# Fitting a nanobody to a Lacticaseibacillus DUF2642 protein

How can a binder cover greasy side chains while satisfying the charges beside them? This site on the DUF2642 domain-containing protein from Lacticaseibacillus poses that problem, with leucines and acidic residues sharing one helix.

Target sequence: MLMAQRTTEIISILEDALLTKRPVQIHTIDKRKLHGVIDAITPGQVKPYADRSTVTITTAKGETRVQEYAIAKIAWA

Starting nanobody (VHH): EVQLVESGGGLVQTGDSLRLSCAASGSDFSNNLMAWFRQAPGKQRELVARVFNPDRIKYADFAKVRFTISRDTAKQTVYLQMSSLRPEDTAVYYCAVAHSKGTYWGQGTQVTVSS

Modelled complex:
């Protein structure tokens, strides 16, 4: 079921997951599903792109990256 | 090697202020999430505050009004300014940094607040 999740909650869980290394389940706006551990959140380099962070995730299939703004939902696994 | 060293703890009275410092070395942490945790005797370690950059700061509910986290990126140092201290703030305060190889922790600094 599609449930809207607030951006502040998504960011909060991402940062908690980064700090704790606790696994998460991520759904992207283009319908990708990712399960894994957050390795890094890399900020954008230049304004206005400073808030366009890239999230690096280690999944069972390996390392992948997703834009922070492209995350529609995150939950603890 | 990565090293986090906390300082600034001590024995103070209810209502006092303290500023904790955490100096990070062994890598460039300018783009890393840093945090303060605390652990009172017999309790689980709990988040106090974390900072990613000036616009991405989170506080635990108990800390929102009385505590301020900040960082000096040039010194690779994160601070916790604590004001209006209460006996329930008595704990060992730990610094942490989130890194791709795992989360690094300092040794902790004791804060004791007497009534």
């Amino acid at each position: 079921m599609l449930m809207a999740q607030r951006t502040t909650e998504i960011i909060s869980i991402l940062e908690d997951a980064l700090l704790t290394k606790r696994p998460v389940q991520i759904h992207t706006i283009d319908k990708r599903k990712l399960h894994g551990v957050i390795d890094a959140i890399t900020p954008g380099q230049v304004k206005p792109y400073a808030d366009r962070s890239t999230v690096t995730i280690t999944t069972a299939k390996g390392e992948t990256r997703v834009q922070e703004y492209a995350i529609a939902k995150i939950a603890w696994a | 090697e990565v090293q986090l060293v906390e300082s600034g703890g001590g024995l103070v009275q209810t209502g006092d202020s303290l500023r904790l410092s955490c100096a990070a070395s062994g890598s460039d942490f300018s783009n890393n999430l840093m945090a303060w945790f605390r652990q009172a005797p017999g309790k689980q370690r709990e988040l106090v505050a974390r900072v990613f950059n000036p616009d991405r700061i989170k506080y635990a509910d108990f800390a929102k009004v009385r505590f301020t986290i900040s960082r000096d990126t040039a010194k690779q140092t994160v601070y916790l300014q604590m004001s209006s201290l209460r006996p329930e703030d008595t704990a060992v305060y730990y610094c942490a940094v989130a890194h791709s190889k795992g989360t690094y922790w300092g040794q902790g600094t004791q804060v004791t607040v007497s009534s």

All structures and binding effects here come from computation rather than experiment. Residues are numbered sequentially along each chain, not by an antibody scheme. Each variant is built on and compared with the current lead, initially the starting nanobody.

## T103V

What happens when a CDR3 threonine trades its hydroxyl for a methyl group? T103V is predicted to be harmless but brings no gain. A hydrogen bond to the backbone of target L19 gives way to packing against target L19 and K21, apparently an even exchange. The edit is not kept.

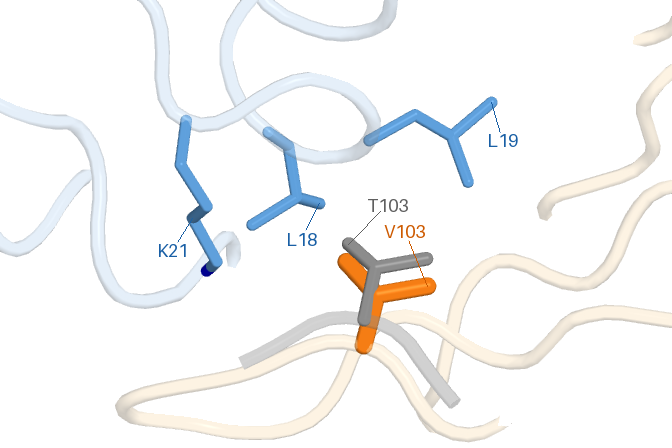
T103V, with the old side chain in gray, the new one in orange, and target L18, L19 and K21 in blue. Throughout, dashed lines are the polar contacts of just the one model drawn; the text follows the consensus of the predictions, so the two can differ.

## F52V+T103V

What if CDR2 also receives a valine? F52V+T103V underperforms in silico. Binder F52 rests against target I41 and P43, whereas V52 only grazes target E15. V103 packs as before and is neutral alone, so the lost aromatic ring is the likely cause.

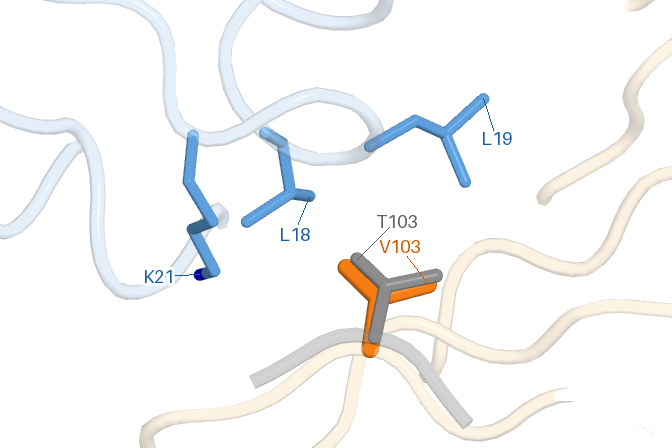
The T103V edit beside target L18, L19 and K21.

## R56K

Can lysine stand in for arginine in CDR2? R56K is a poorer predicted binder. Arginine forms salt bridges with target E15 and E68, while lysine retains only the one to E68. Binder N31 also loses contact with target P43. Arginine's broad charged tip seems better suited to spanning two carboxylates.

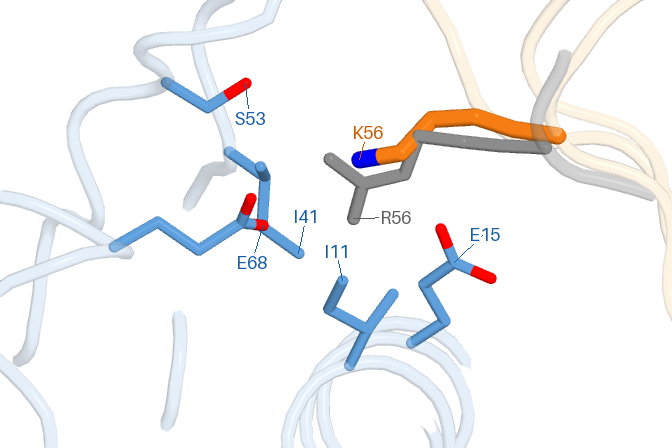
R56K among target I11, E15, I41, S53 and E68.

## N31L+A98V

How do greasier residues in CDR1 and CDR3 fare? N31L+A98V is predicted to be harmful. Leucine loses the contact that binder N31 makes with target P43, while valine meets target L18 and L19 just as alanine does. Either the lost contact or the added bulk could be responsible.

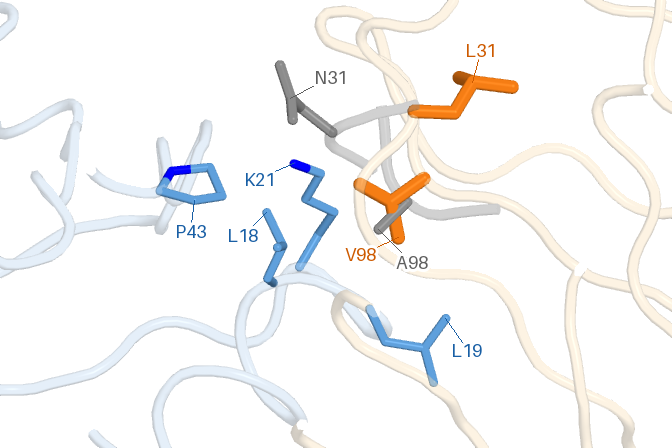
N31L and A98V with target L18, L19, K21 and P43.

## D55S+S100G

What comes of removing a charge from CDR2 and a side chain from CDR3? D55S+S100G outperforms the starting nanobody in silico and becomes the current lead.

Binder position 55 has no lasting target contact either way. S100 brushes target K21 and D39, and G100 brushes only D39. The new contact appears next door, where binder K101 settles against target D39. Glycine may let the loop adjust, and losing an aspartate may suit an acidic site, but this variant cannot separate the two.

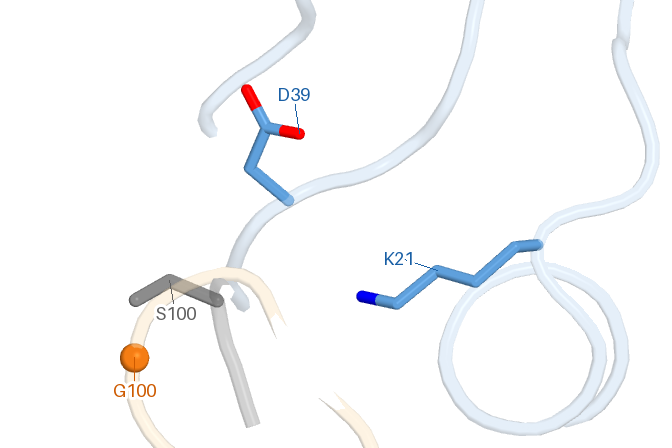
The S100G edit near target K21 and D39.

## G102Y

Does an aromatic ring in CDR3 make a difference? G102Y is predicted to be neutral and is not kept. Tyrosine, like glycine, only skims target K21, so its extra surface appears to go unused.

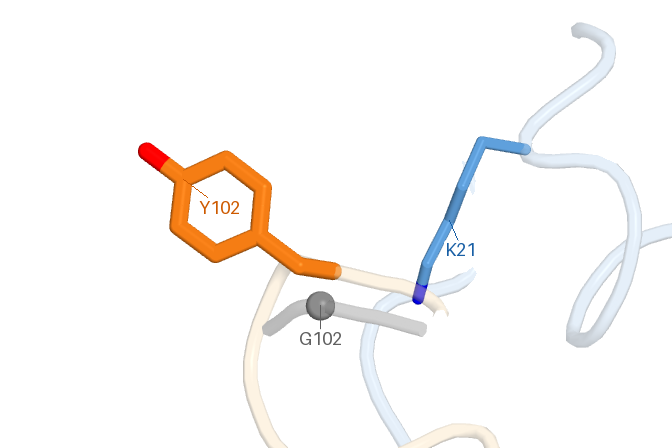
G102Y beside target K21.

## T103V with D55S+S100G in place

How does this valine fare in its new setting? T103V is now predicted to be helpful and joins the current lead. It again exchanges a hydrogen bond for packing at target L19, and this time the backbone of binder K101 gains a hydrogen bond to target K21. The nearby G100 may permit this arrangement. An edit's value can depend on what has already changed.

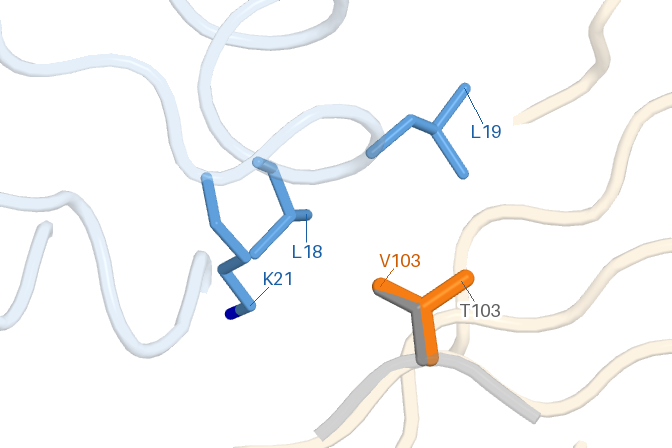
T103V with target L18, L19 and K21.

## G100S

What if the original serine returns to CDR3? G100S is a much poorer predicted binder. Neither residue does more than brush the target, but binder K101 loses its hydrogen bond to target K21 and its packing against D39, and binder L33 loses target L19. New contacts from binder A98 and H99, to target L19 and K21 respectively, do not compensate.

This reversal isolates the glycine's contribution, probably a backbone shape that positions its neighbours.

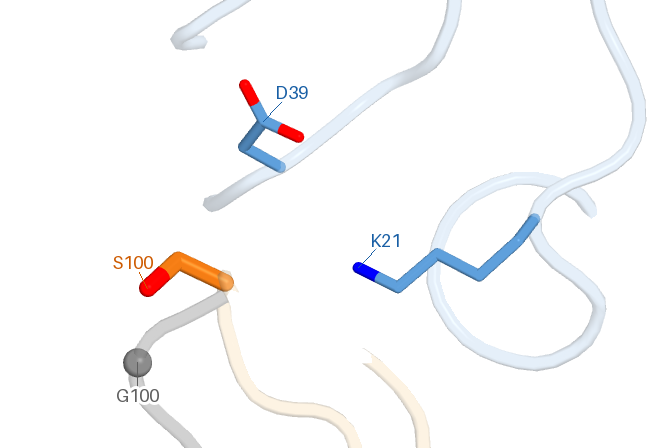
G100S near target K21 and D39.

## L33V

Can a shorter hydrophobic residue serve in CDR1? L33V underperforms by a wide margin in silico. Leucine covers target E15, L18 and L19, while valine reaches only the two leucines. Binder K101 also gives up its hydrogen bond to target K21 and swaps packing for a salt bridge at target D39. Despite some new packing elsewhere, valine seems to seat the binder less well on the helix.

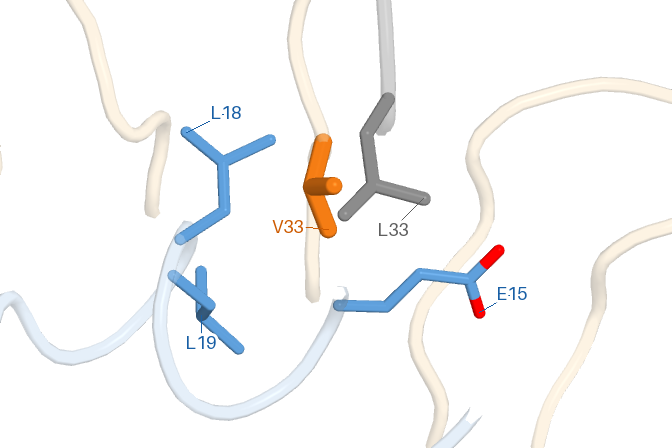
L33V facing target E15, L18 and L19.

## N53E+K101G

What follows from adding an acid to CDR2 and removing a base from CDR3? N53E+K101G is predicted to be harmful. Binder N53 has no steady contact, and its replacement only grazes target P43 and A50. G101 preserves the backbone hydrogen bond to target K21 but loses lysine's packing against target D39 and salt bridge with E63. Those losses are a plausible cause, although neither edit is tested alone.

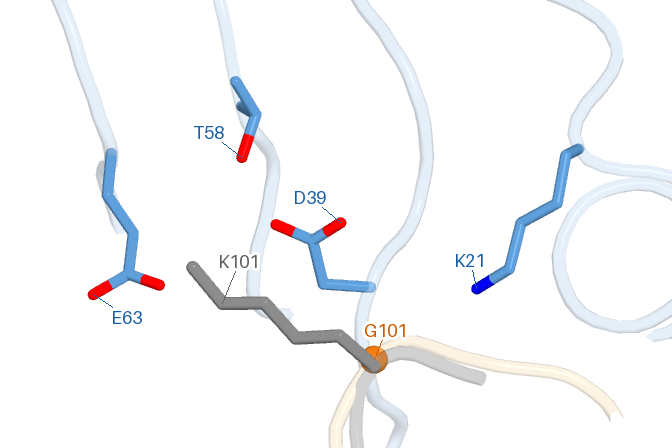
The K101G edit with target K21, D39, T58 and E63.

## L33N

How about a polar residue of roughly leucine's size? L33N is a far poorer predicted binder. No reliable bound structure emerges, so its contacts cannot be described. Leucine lies against target E15, L18 and L19, and burying an amide on that partly greasy surface is probably costly.

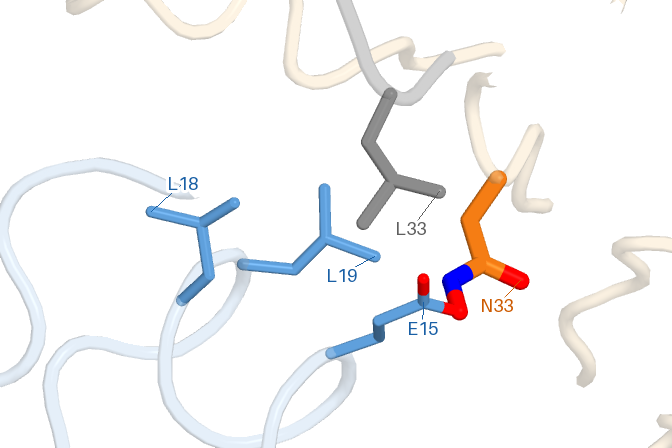
L33N with target E15, L18 and L19.

## L33I

Does it matter where leucine's side chain branches? L33I underperforms in silico, though less severely than valine or asparagine. Isoleucine still touches target E15, L18 and L19, so its own partners do not explain the result. Elsewhere, binder R56 loses target I11 and binder K101 rearranges as in L33V. Branching near the backbone may shift the overall fit.

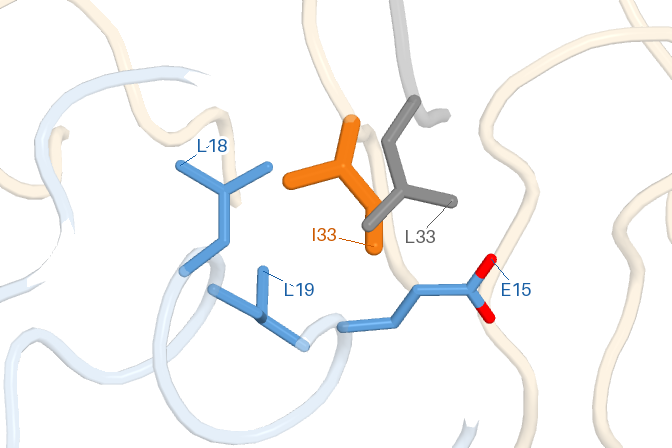
L33I facing target E15, L18 and L19.

## S55K

What does another positive charge in CDR2 do? S55K is predicted to be harmless, without any benefit, and the current lead keeps serine. Neither residue holds a steady target contact, suggesting that added charge does little without a partner.

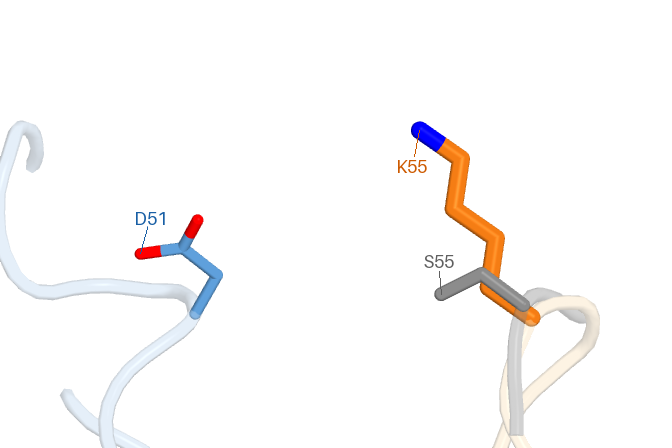
S55K shown with target D51.

## R56I

Can a hydrophobic residue replace this CDR2 arginine? R56I is predicted to be very harmful. In the current lead, arginine lies against target I11 and pairs with E15 and E68. Isoleucine, shorter and uncharged, sustains none of these contacts, which probably explains the size of the loss.

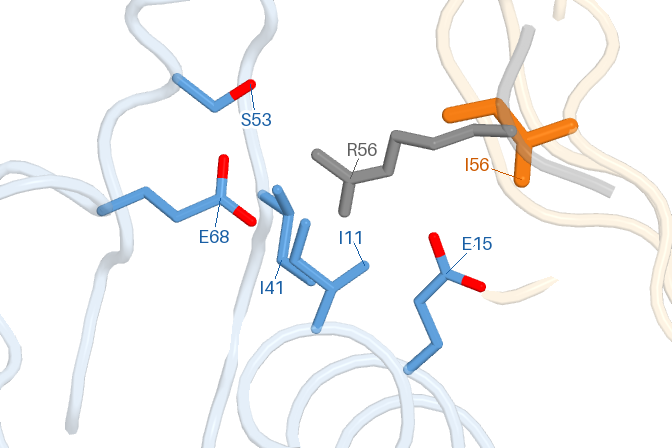
R56I among target I11, E15, I41, S53 and E68.

## V103I

What does one more carbon do in CDR3? V103I is a poorer predicted binder. Isoleucine retains valine's contact with target L19 and adds one with K21, so lost contacts offer no explanation. The larger side chain may simply fit less comfortably.

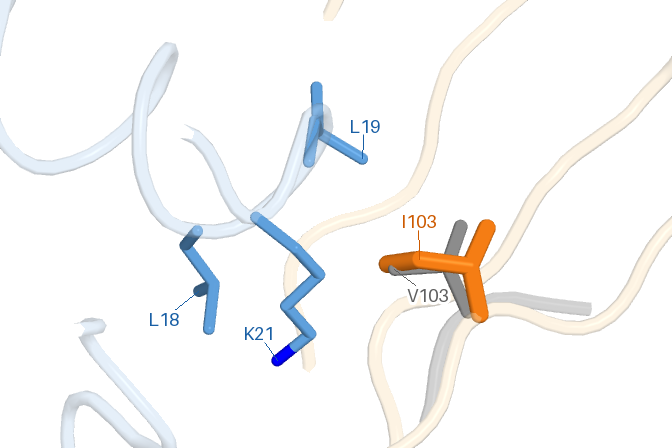
V103I beside target L18, L19 and K21.

## R56P

How does CDR2 respond to a proline? R56P underperforms heavily in silico. Arginine's contacts with target I11, E15 and E68 disappear, and binder N31 loses target P43. Binder F52 and S55 pick up contacts with target E15, but these apparently cannot replace two salt bridges.

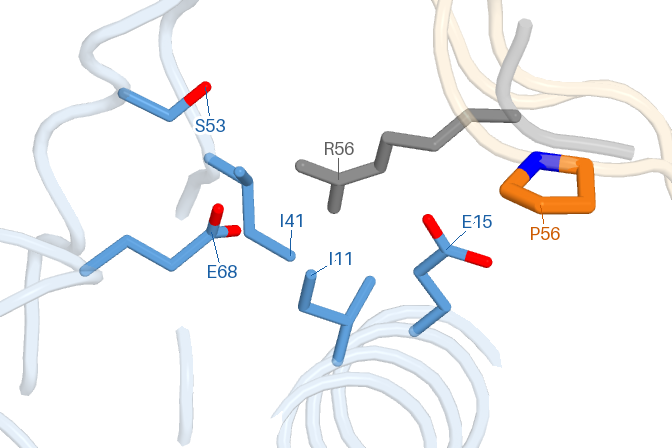
R56P among target I11, E15, I41, S53 and E68.

## D55S+S100G+T103V and what this target wants

The best design overall carries D55S+S100G+T103V. It is a far better predicted binder than the starting nanobody, although confidence in its modelled interface is only moderate.

Final sequence: EVQLVESGGGLVQTGDSLRLSCAASGSDFSNNLMAWFRQAPGKQRELVARVFNPSRIKYADFAKVRFTISRDTAKQTVYLQMSSLRPEDTAVYYCAVAHGKGVYWGQGTQVTVSS

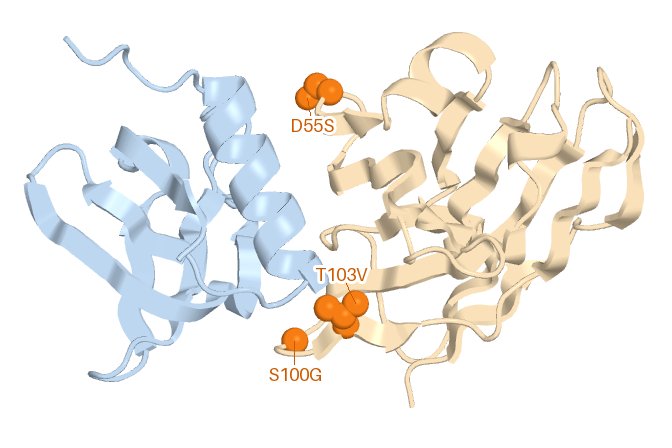
The final complex, with the target in pale blue, the binder in pale orange, and D55S+S100G+T103V as orange spheres.

The predictions favor a closely fitted hydrophobic cover for target L18 and L19. Leucine is preferred at binder position 33 and, in the edited loop, valine at 103. Binder A35, F37 and A98 complete this patch, while the ring of F52 covers target I41 and P43.

Around the patch, they favor positive side chains that reach specific acids, most clearly binder R56 between target E15 and E68. Binder R50, never varied, pairs with target E15 and D16. Binder K101 reaches target D39 and E63, probably helped by the strongly preferred glycine at 100.

The edits to avoid are those that shorten, rebranch or add polarity to binder L33, replace R56, shrink F52, enlarge V103 or restore serine at 100. Binder positions 55 and 102, which make little or no contact, accept lysine and tyrosine respectively, with no predicted gain.